Interviewer: What is the starting design, and how does it sit on its target?

Designer: It is an antibody Fv facing a mostly helical surface of a bacterial DUF86 domain-containing protein. Every structure and outcome here is a computed prediction, untested by experiment.

Interviewer: The target sequence is: MLRYNKDKVSKLIFEMQKALNRLDSISKIEKEEFLSNPDKIDSAKYNFILAIESAIDICNHTISHNGFRPPQDYADTFKVLAEQGILQEDFVNNLRNMVKFRNRLLFDFKK

The starting design, numbered sequentially along each chain, is: VH: QVQLQESGAEVMKPGASVKISCKATGYTFVISFMEWMKQRPGGGLEYIGEIIPILNNIYYNEKFKGKATFTADTSSNTAYMQLSSLTSEDSAVYYCARDQDGRQYWGQGTTLTVSS VL: DIELTQSPATLSVTPGDSVSLSCRASQSILDYLHWYQQKSHEPPRLLIKYANQLVSGIPSRFSGSGSGTDFTLSINSVETEDFGMYFCGQDYGLTVTFGGGTKLEIK

Here is the predicted structure of the unmutated complex.
Amino acid sequence: MLRYNKDKVSKLIFEMQKALNRLDSISKIEKEEFLSNPDKIDSAKYNFILAIESAIDICNHTISHNGFRPPQDYADTFKVLAEQGILQEDFVNNLRNMVKFRNRLLFDFKK
Amino acid sequence: QVQLQESGAEVMKPGASVKISCKATGYTFVISFMEWMKQRPGGGLEYIGEIIPILNNIYYNEKFKGKATFTADTSSNTAYMQLSSLTSEDSAVYYCARDQDGRQYWGQGTTLTVSS
Amino acid sequence: DIELTQSPATLSVTPGDSVSLSCRASQSILDYLHWYQQKSHEPPRLLIKYANQLVSGIPSRFSGSGSGTDFTLSINSVETEDFGMYFCGQDYGLTVTFGGGTKLEIK
Repeated sequence: MLRYNKDKVSKLIFEMQKALNRLDSISKIEKEEFLSNPDKIDSAKYNFILAIESAIDICNHTISHNGFRPPQDYADTFKVLAEQGILQEDFVNNLRNMVKFRNRLLFDFKK
Repeated sequence: QVQLQESGAEVMKPGASVKISCKATGYTFVISFMEWMKQRPGGGLEYIGEIIPILNNIYYNEKFKGKATFTADTSSNTAYMQLSSLTSEDSAVYYCARDQDGRQYWGQGTTLTVSS
Repeated sequence: DIELTQSPATLSVTPGDSVSLSCRASQSILDYLHWYQQKSHEPPRLLIKYANQLVSGIPSRFSGSGSGTDFTLSINSVETEDFGMYFCGQDYGLTVTFGGGTKLEIK
């Protein structure tokens, strides 16, 4: 049985859902309007980062509250959960791709 | 069934520019990377950079900044790489690849020959 | 940039032999190491992803091991279609890099 703080996990889920709702609203913008609007593009990038970071934070919270081995970086976070049988390997690979995407977006913002 | 189809071989003069295309089929546009690679004869692979077409998010390997320019046309699922100020050192095979799970999908390669 | 050093540069074997190819990274890349086969005039073909995950459709005589900085591709009982170039590649860093390759050739 996984141990976790319900209030902290609920807050992280709420932040994730808020970012996803923003992305959903942005996805309804006409394509040419979106691509011509740097503010909308930057908002999409920011909300992707926020959603992905919320998911990572839920995983880190789960790891720390269950005494699993400490991860070496974000991608190792998912590997730790796979070691415990909580995540399947194919899903971990999807999550690694998501972290790579987030890292590229962060690099672009720092420019 | 993901497929990447590159444009045909090019023979160019020094100083010219060339635009190589890579048309993707068999997938929906989601958060995806399109990568570009260079391979000189008898040599290893070099990463040029990548684009996320929907967000127009581009990363160039420092070695290729100013040499390569990426664009994409999301309506035709086609990525483009322009190489400028061509020299004989640009003679190579150029690949596009989809950066997902170790790059299972590669274009067939575009051979560029730069000669006077 | 993260350097990948492959050894040996050339490996001459007889079909039926078992072989191991080495790839060493200049810093830890965890398991973000992928193995490719390349035959003349063809694009690279992905064999192993994430150090040890066999790609669907690749023969089970191929296997990968290692993590951190030292990685190995093993081919159990080499077949005639296995001769060609083998590359390792990493995508742990922002800039993707590849090893110089190992040529597997018939003795």

Where do they meet?

Designer: Heavy-chain Phe33, Ile52 and Leu55 gather around target Phe101. Nearby, target Arg104 forms a salt bridge with heavy-chain Glu50, and target Lys100 pairs with heavy-chain Asp99 and light-chain Asp91. The light chain also covers a polar stretch including target Lys79, Glu89, Asn93 and Arg96.

Interviewer: What happens with heavy-chain asparagine 57 to tryptophan, light-chain aspartate 31 to glutamine and light-chain leucine 94 to glutamate?

Designer: This variant is predicted to destabilize the complex severely. In the starting design, heavy-chain Asn57 hydrogen-bonds to target Lys45, light-chain Asp31 pairs with target Lys79 and Arg96, and light-chain Leu94 rests against target Arg104 and Phe107. The variant has no reliable placement, so its contacts are unknown. Added bulk, a lost charge or a charge in a greasy spot could each contribute.

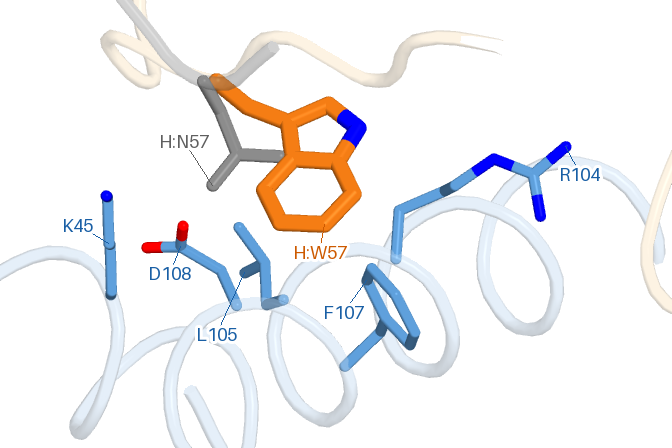
Heavy-chain asparagine 57 to tryptophan, overlaid on the earlier pose near target Lys45 and Asp108, with the old side chain gray, the new one orange and target residues blue. Each close-up shows one of several predicted models, with close polar atoms joined by dashes; the text counts only contacts that most of the models share.

Interviewer: And heavy-chain phenylalanine 33 to valine, isoleucine 52 to tyrosine and asparagine 57 to tryptophan?

Designer: They are expected to hurt badly. Heavy-chain Phe33 and Ile52 both touch target Phe101, so shrinking one and enlarging the other may spoil the fit, though the new pose is too uncertain to tell. Heavy-chain Trp57 appears in both poor variants, but never alone.

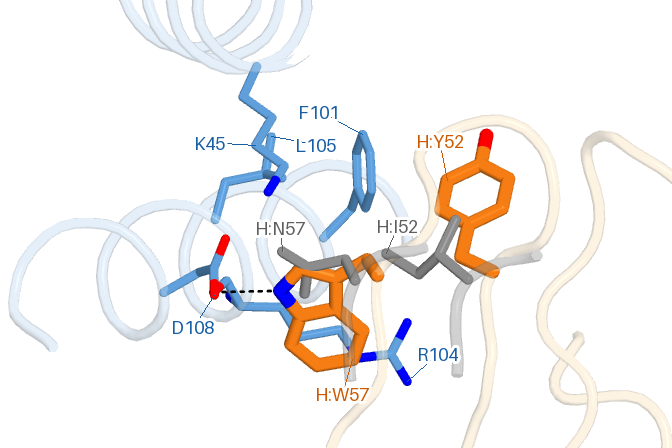
Heavy-chain asparagine 57 to tryptophan and isoleucine 52 to tyrosine, near target Lys45, Phe101 and Arg104.

Interviewer: How about heavy-chain phenylalanine 33 to isoleucine, with light-chain glutamine 53 to phenylalanine and leucine 94 to proline?

Designer: The prediction is a less stable complex, again without a trustworthy pose. Phenylalanine cannot make the hydrogen bonds that light-chain Gln53 offers target Glu89 and Asn93. Proline restricts the backbone where light-chain Leu94 bonds to target Arg104, and the heavy chain loses a ring beside target Phe101. Any of these might matter.

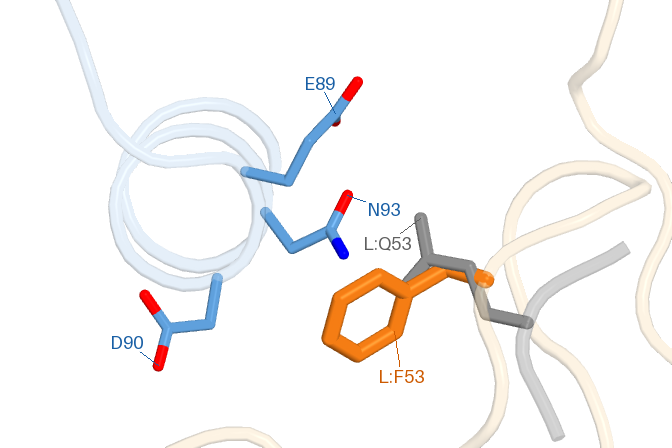
Light-chain glutamine 53 to phenylalanine, beside target Glu89 and Asn93.

Interviewer: What about heavy-chain isoleucine 31 to leucine, tyrosine 59 to alanine and aspartate 101 to alanine?

Designer: That combination is expected to hurt. Heavy-chain Ile31 only grazes target Phe101, but heavy-chain Tyr59 lies against target Phe107 and heavy-chain Asp101 hydrogen-bonds to target Asn97. The alanines presumably give up those interactions, although the variant's placement is uncertain.

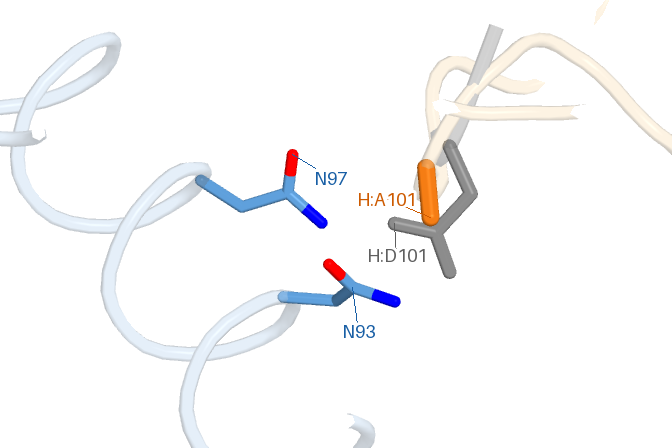
Heavy-chain aspartate 101 to alanine, near target Asn93 and Asn97.

Interviewer: Take heavy-chain phenylalanine 33 to alanine, aspartate 99 to alanine and aspartate 101 to tryptophan.

Designer: A large destabilization is predicted, and no dependable pose emerges. The mutations remove the ring against target Phe101 and Arg104, an acid paired with target Lys100, and the partner of target Asn97. Their separate costs are unknown. The starting design remains the running best.

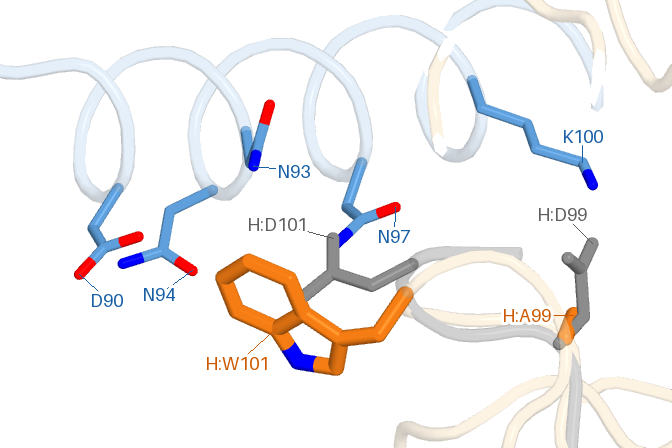
Heavy-chain aspartate 101 to tryptophan and aspartate 99 to alanine, overlaid on the earlier pose near target Asn97 and Lys100.

Interviewer: What does heavy-chain leucine 55 to phenylalanine do?

Designer: It is predicted to stabilize the complex and becomes the running best. The leucine in this CDR-H2 position touches target Lys45, Phe48, Phe101 and Leu105. Phenylalanine keeps those neighbors and also reaches target Ile41 and Ala44. The ring probably fills this largely hydrophobic pocket more fully, even though light-chain Leu94 no longer leans on target Arg104.

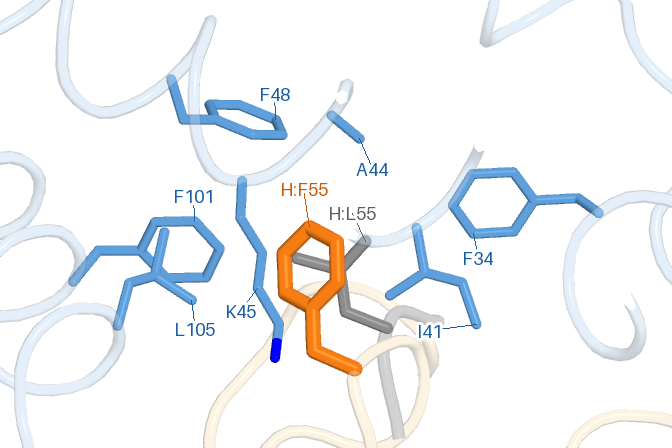
Heavy-chain leucine 55 to phenylalanine, among target Ile41, Ala44, Lys45, Phe48, Phe101 and Leu105.

Interviewer: On that background, what about heavy-chain glutamate 50 to aspartate, asparagine 57 to threonine and tyrosine 59 to histidine?

Designer: Together they are expected to help, and all are carried forward. Heavy-chain Asp50 keeps the salt bridge to target Arg104 with a shorter side chain. Heavy-chain Asn57, which in the running best bonds to that arginine's backbone, gives way to a threonine nestled against target Arg104 and Asp108. Heavy-chain His59 stays on the arginine but lets go of target Phe107. Smaller side chains may accommodate the arginine better, but no single mutation can take the credit.

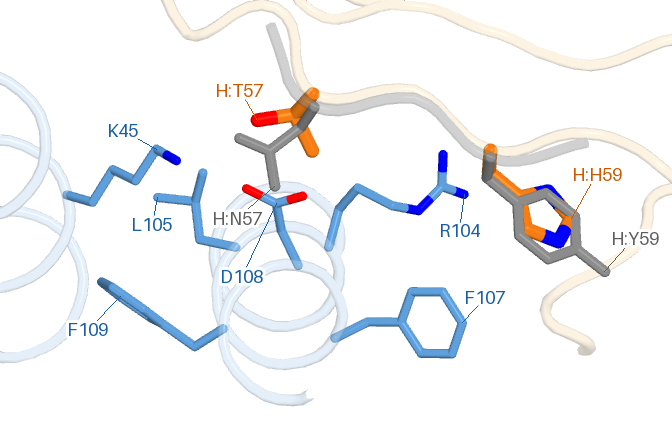
Heavy-chain asparagine 57 to threonine and tyrosine 59 to histidine, near target Arg104, Phe107 and Asp108.

Interviewer: And heavy-chain phenylalanine 55 to tyrosine and threonine 57 to valine, with light-chain leucine 94 to arginine?

Designer: These are predicted to destabilize the complex sharply. Heavy-chain Tyr55 loses target Ala44, Phe48 and Leu105, perhaps because its hydroxyl suits the pocket poorly. Heavy-chain Val57 keeps threonine's neighbors but offers target Asp108 no hydroxyl. Light-chain Arg94 only brushes target Phe107, where leucine sits snugly, and light-chain Gln53 loses its hydrogen bond to target Glu89. The blame cannot be divided.

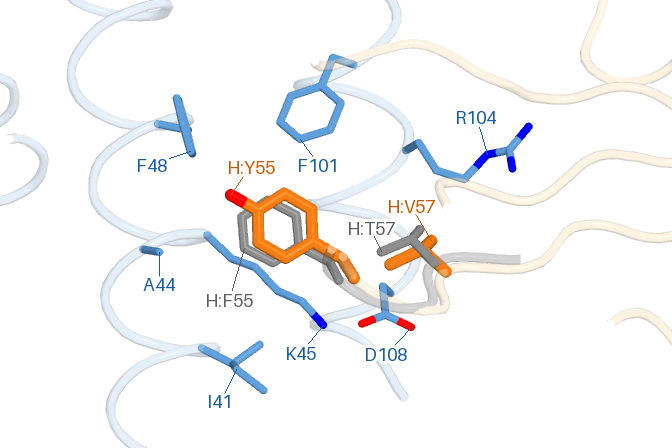
Heavy-chain phenylalanine 55 to tyrosine and threonine 57 to valine, near target Phe48, Phe101, Arg104 and Asp108.

Interviewer: How does light-chain tyrosine 50 to tryptophan fare?

Designer: Predicted stability is about unchanged, so the tyrosine stays. Tryptophan keeps the contact with target Arg96 and loses target Asn93, while light-chain Tyr32 gains a hydrogen bond to target Asp73. Either ring seems able to lie against the arginine.

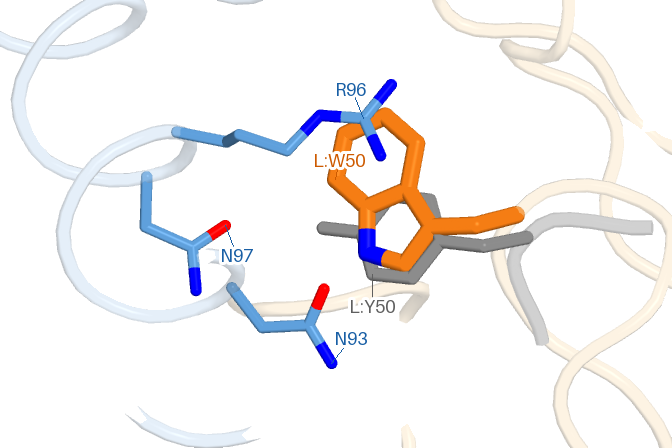
Light-chain tyrosine 50 to tryptophan, beside target Asn93, Arg96 and Asn97.

Interviewer: What about light-chain leucine 30 to glycine, tyrosine 32 to phenylalanine and tyrosine 50 to aspartate?

Designer: Expect these to hurt a great deal. In the running best, light-chain Leu30 and Tyr32 touch the target only lightly, whereas light-chain Tyr50 rests on target Asn93 and Arg96. Losing that ring is a plausible cause, as is a floppier loop with glycine, but there is no credible pose to check.

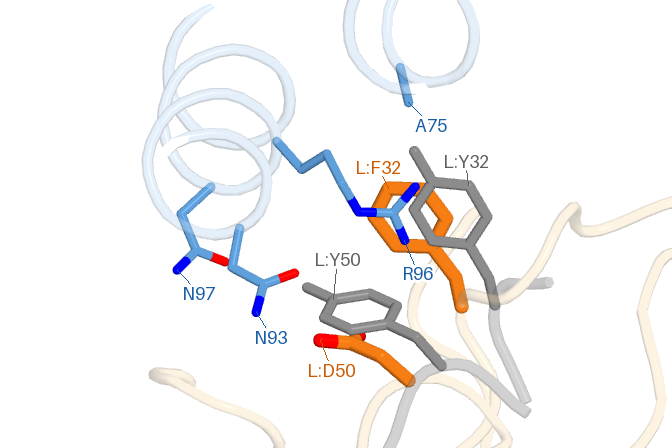
Light-chain tyrosine 50 to aspartate and tyrosine 32 to phenylalanine, near target Ala75, Asn93 and Arg96.

Interviewer: And light-chain leucine 30 to asparagine alone?

Designer: It is expected neither to help nor to hurt, and is not kept. Leucine skims target Gln72, Asp73 and Asp76, and asparagine skims target Gln72, Asp76 and Lys79. Such glancing contact probably explains the tolerance.

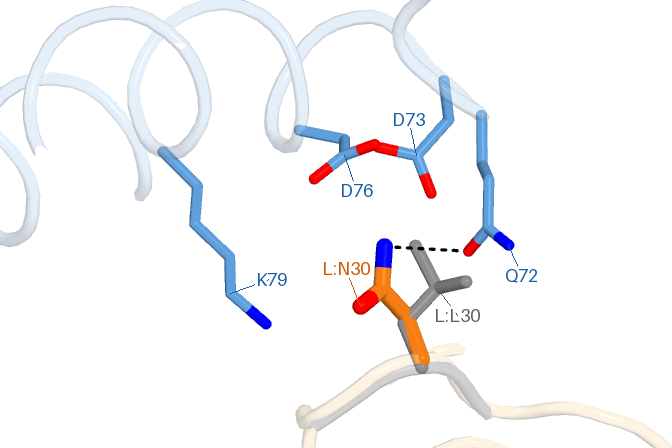
Light-chain leucine 30 to asparagine, near target Gln72, Asp73, Asp76 and Lys79.

Interviewer: Consider heavy-chain aspartate 50 to tryptophan, with light-chain leucine 30 to phenylalanine and tyrosine 92 to leucine.

Designer: The complex is predicted to be destabilized. Heavy-chain Trp50 touches target Arg104 but cannot form a salt bridge. The arginine pairs instead with heavy-chain Glu35 and Asp99, and loses heavy-chain Thr57 and His59. That rearrangement may outweigh the closer fit of light-chain Phe30 against target Gln72 and Asp73. Light-chain Leu92, like the tyrosine, hardly reaches target Asp73.

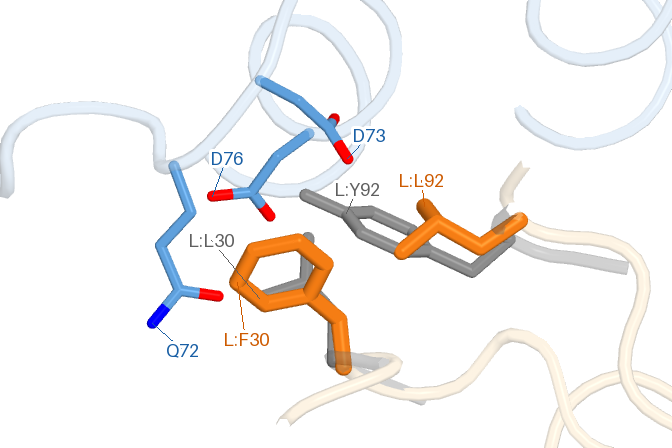
Light-chain leucine 30 to phenylalanine and tyrosine 92 to leucine, near target Gln72, Asp73 and Asp76.

Interviewer: What does heavy-chain phenylalanine 33 to tryptophan do?

Designer: It makes little predicted difference, so phenylalanine stays. Tryptophan holds on to target Lys100 and Phe101 but loses target Arg104, which heavy-chain Asp50 and light-chain Leu94 now press against. Heavy-chain His59 shifts to target Phe107, and heavy-chain Phe55 loses target Ile41. The gains and losses appear to cancel.

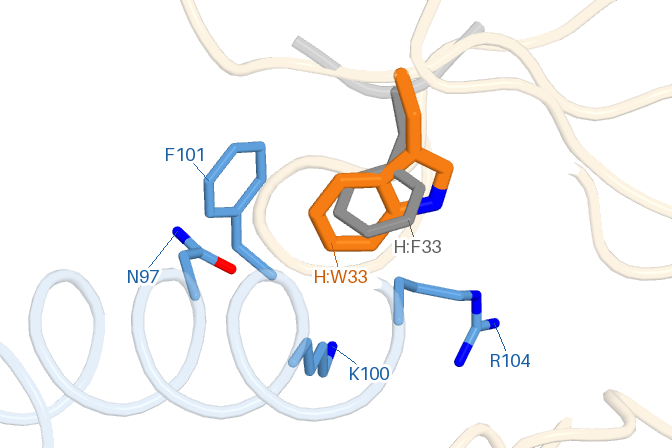
Heavy-chain phenylalanine 33 to tryptophan, beside target Lys100, Phe101 and Arg104.

Interviewer: How about heavy-chain phenylalanine 33 to asparagine, with light-chain leucine 30 to arginine and lysine 49 to tyrosine?

Designer: Overall they are expected to hurt. Light-chain Arg30 gains salt bridges to target Asp73 and Asp76 and a hydrogen bond to target Gln72, while light-chain position 49 remains marginal beside target Asn93. But heavy-chain Asn33 loses target Lys100 and Phe101 and scarcely meets target Arg104. New salt bridges at the edge may not repay lost packing at the center.

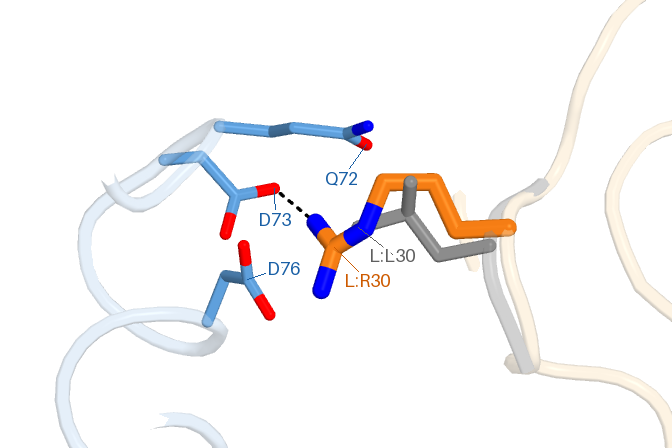
Light-chain leucine 30 to arginine, beside target Gln72, Asp73 and Asp76.

Interviewer: And heavy-chain valine 30 to glycine and isoleucine 31 to phenylalanine, with light-chain tyrosine 92 to asparagine?

Designer: This variant is predicted to stabilize the complex greatly and becomes the running best. Where heavy-chain Ile31 only grazes target Phe101, the new ring settles against target Phe48. Neither heavy-chain Gly30 nor light-chain Asn92 makes steady contact, though they might let their loops adjust. Heavy-chain Ile54 now meets target Leu35, and light-chain Tyr32 hydrogen-bonds to target Asp73. Wider hydrophobic coverage is a reasonable explanation, but these mutations are not tried separately.

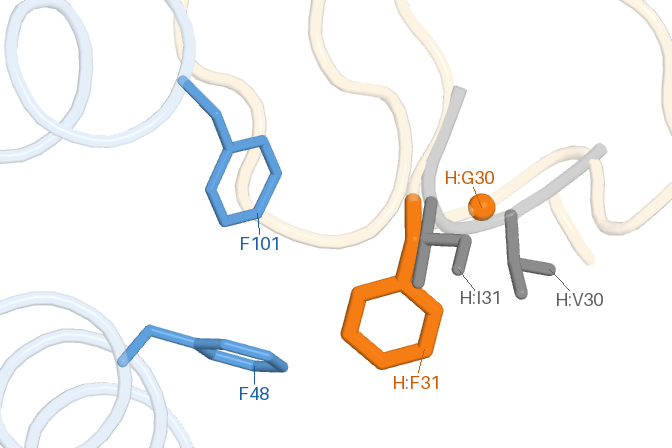
Heavy-chain isoleucine 31 to phenylalanine and valine 30 to glycine, near target Phe48 and Phe101.

Interviewer: Which design is best overall?

Designer: That last variant, which has a confidently modelled interface and is predicted to be far more stable in complex than the start. It carries heavy-chain Gly30, Phe31, Asp50, Phe55, Thr57 and His59, plus light-chain Asn92.

Its sequence is: VH: QVQLQESGAEVMKPGASVKISCKATGYTFGFSFMEWMKQRPGGGLEYIGDIIPIFNTIHYNEKFKGKATFTADTSSNTAYMQLSSLTSEDSAVYYCARDQDGRQYWGQGTTLTVSS VL: DIELTQSPATLSVTPGDSVSLSCRASQSILDYLHWYQQKSHEPPRLLIKYANQLVSGIPSRFSGSGSGTDFTLSINSVETEDFGMYFCGQDNGLTVTFGGGTKLEIK

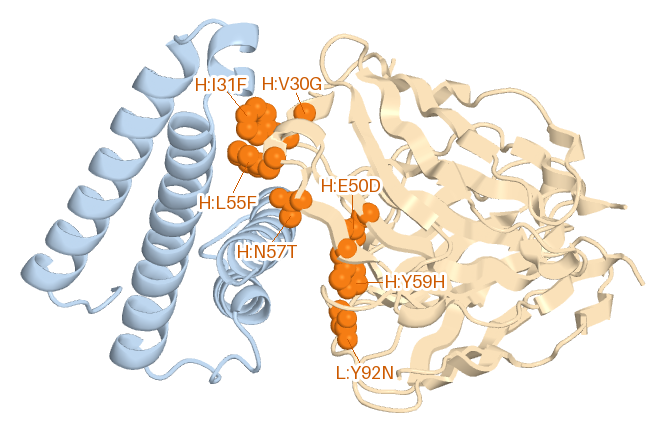
The final complex, with the target pale blue, the binder pale orange and side chains that differ from the start as orange spheres.

Interviewer: So what does this target want from a binder?

Designer: The predictions favor hydrophobic cover over target Phe48 and Phe101. That means phenylalanine at heavy-chain 55, the one gain isolated by a single mutation, an aromatic ring at heavy-chain 33, and probably another at heavy-chain 31. They also favor acids at heavy-chain 50 and 99 and light-chain 91, facing target Lys100 and Arg104, with a small polar side chain at heavy-chain 57 that can bond to target Asp108. On the light chain, the best design keeps Asp31 for target Lys79 and Arg96, a ring at 50 and a hydrogen-bonding side chain at 53, while position 30 accepts leucine or asparagine.

With the caveat that these changes only appear in combinations, the predictions argue against shrinking heavy-chain 33, putting tyrosine at heavy-chain 55 or tryptophan at heavy-chain 57, and removing the acids that meet the target's positive charges.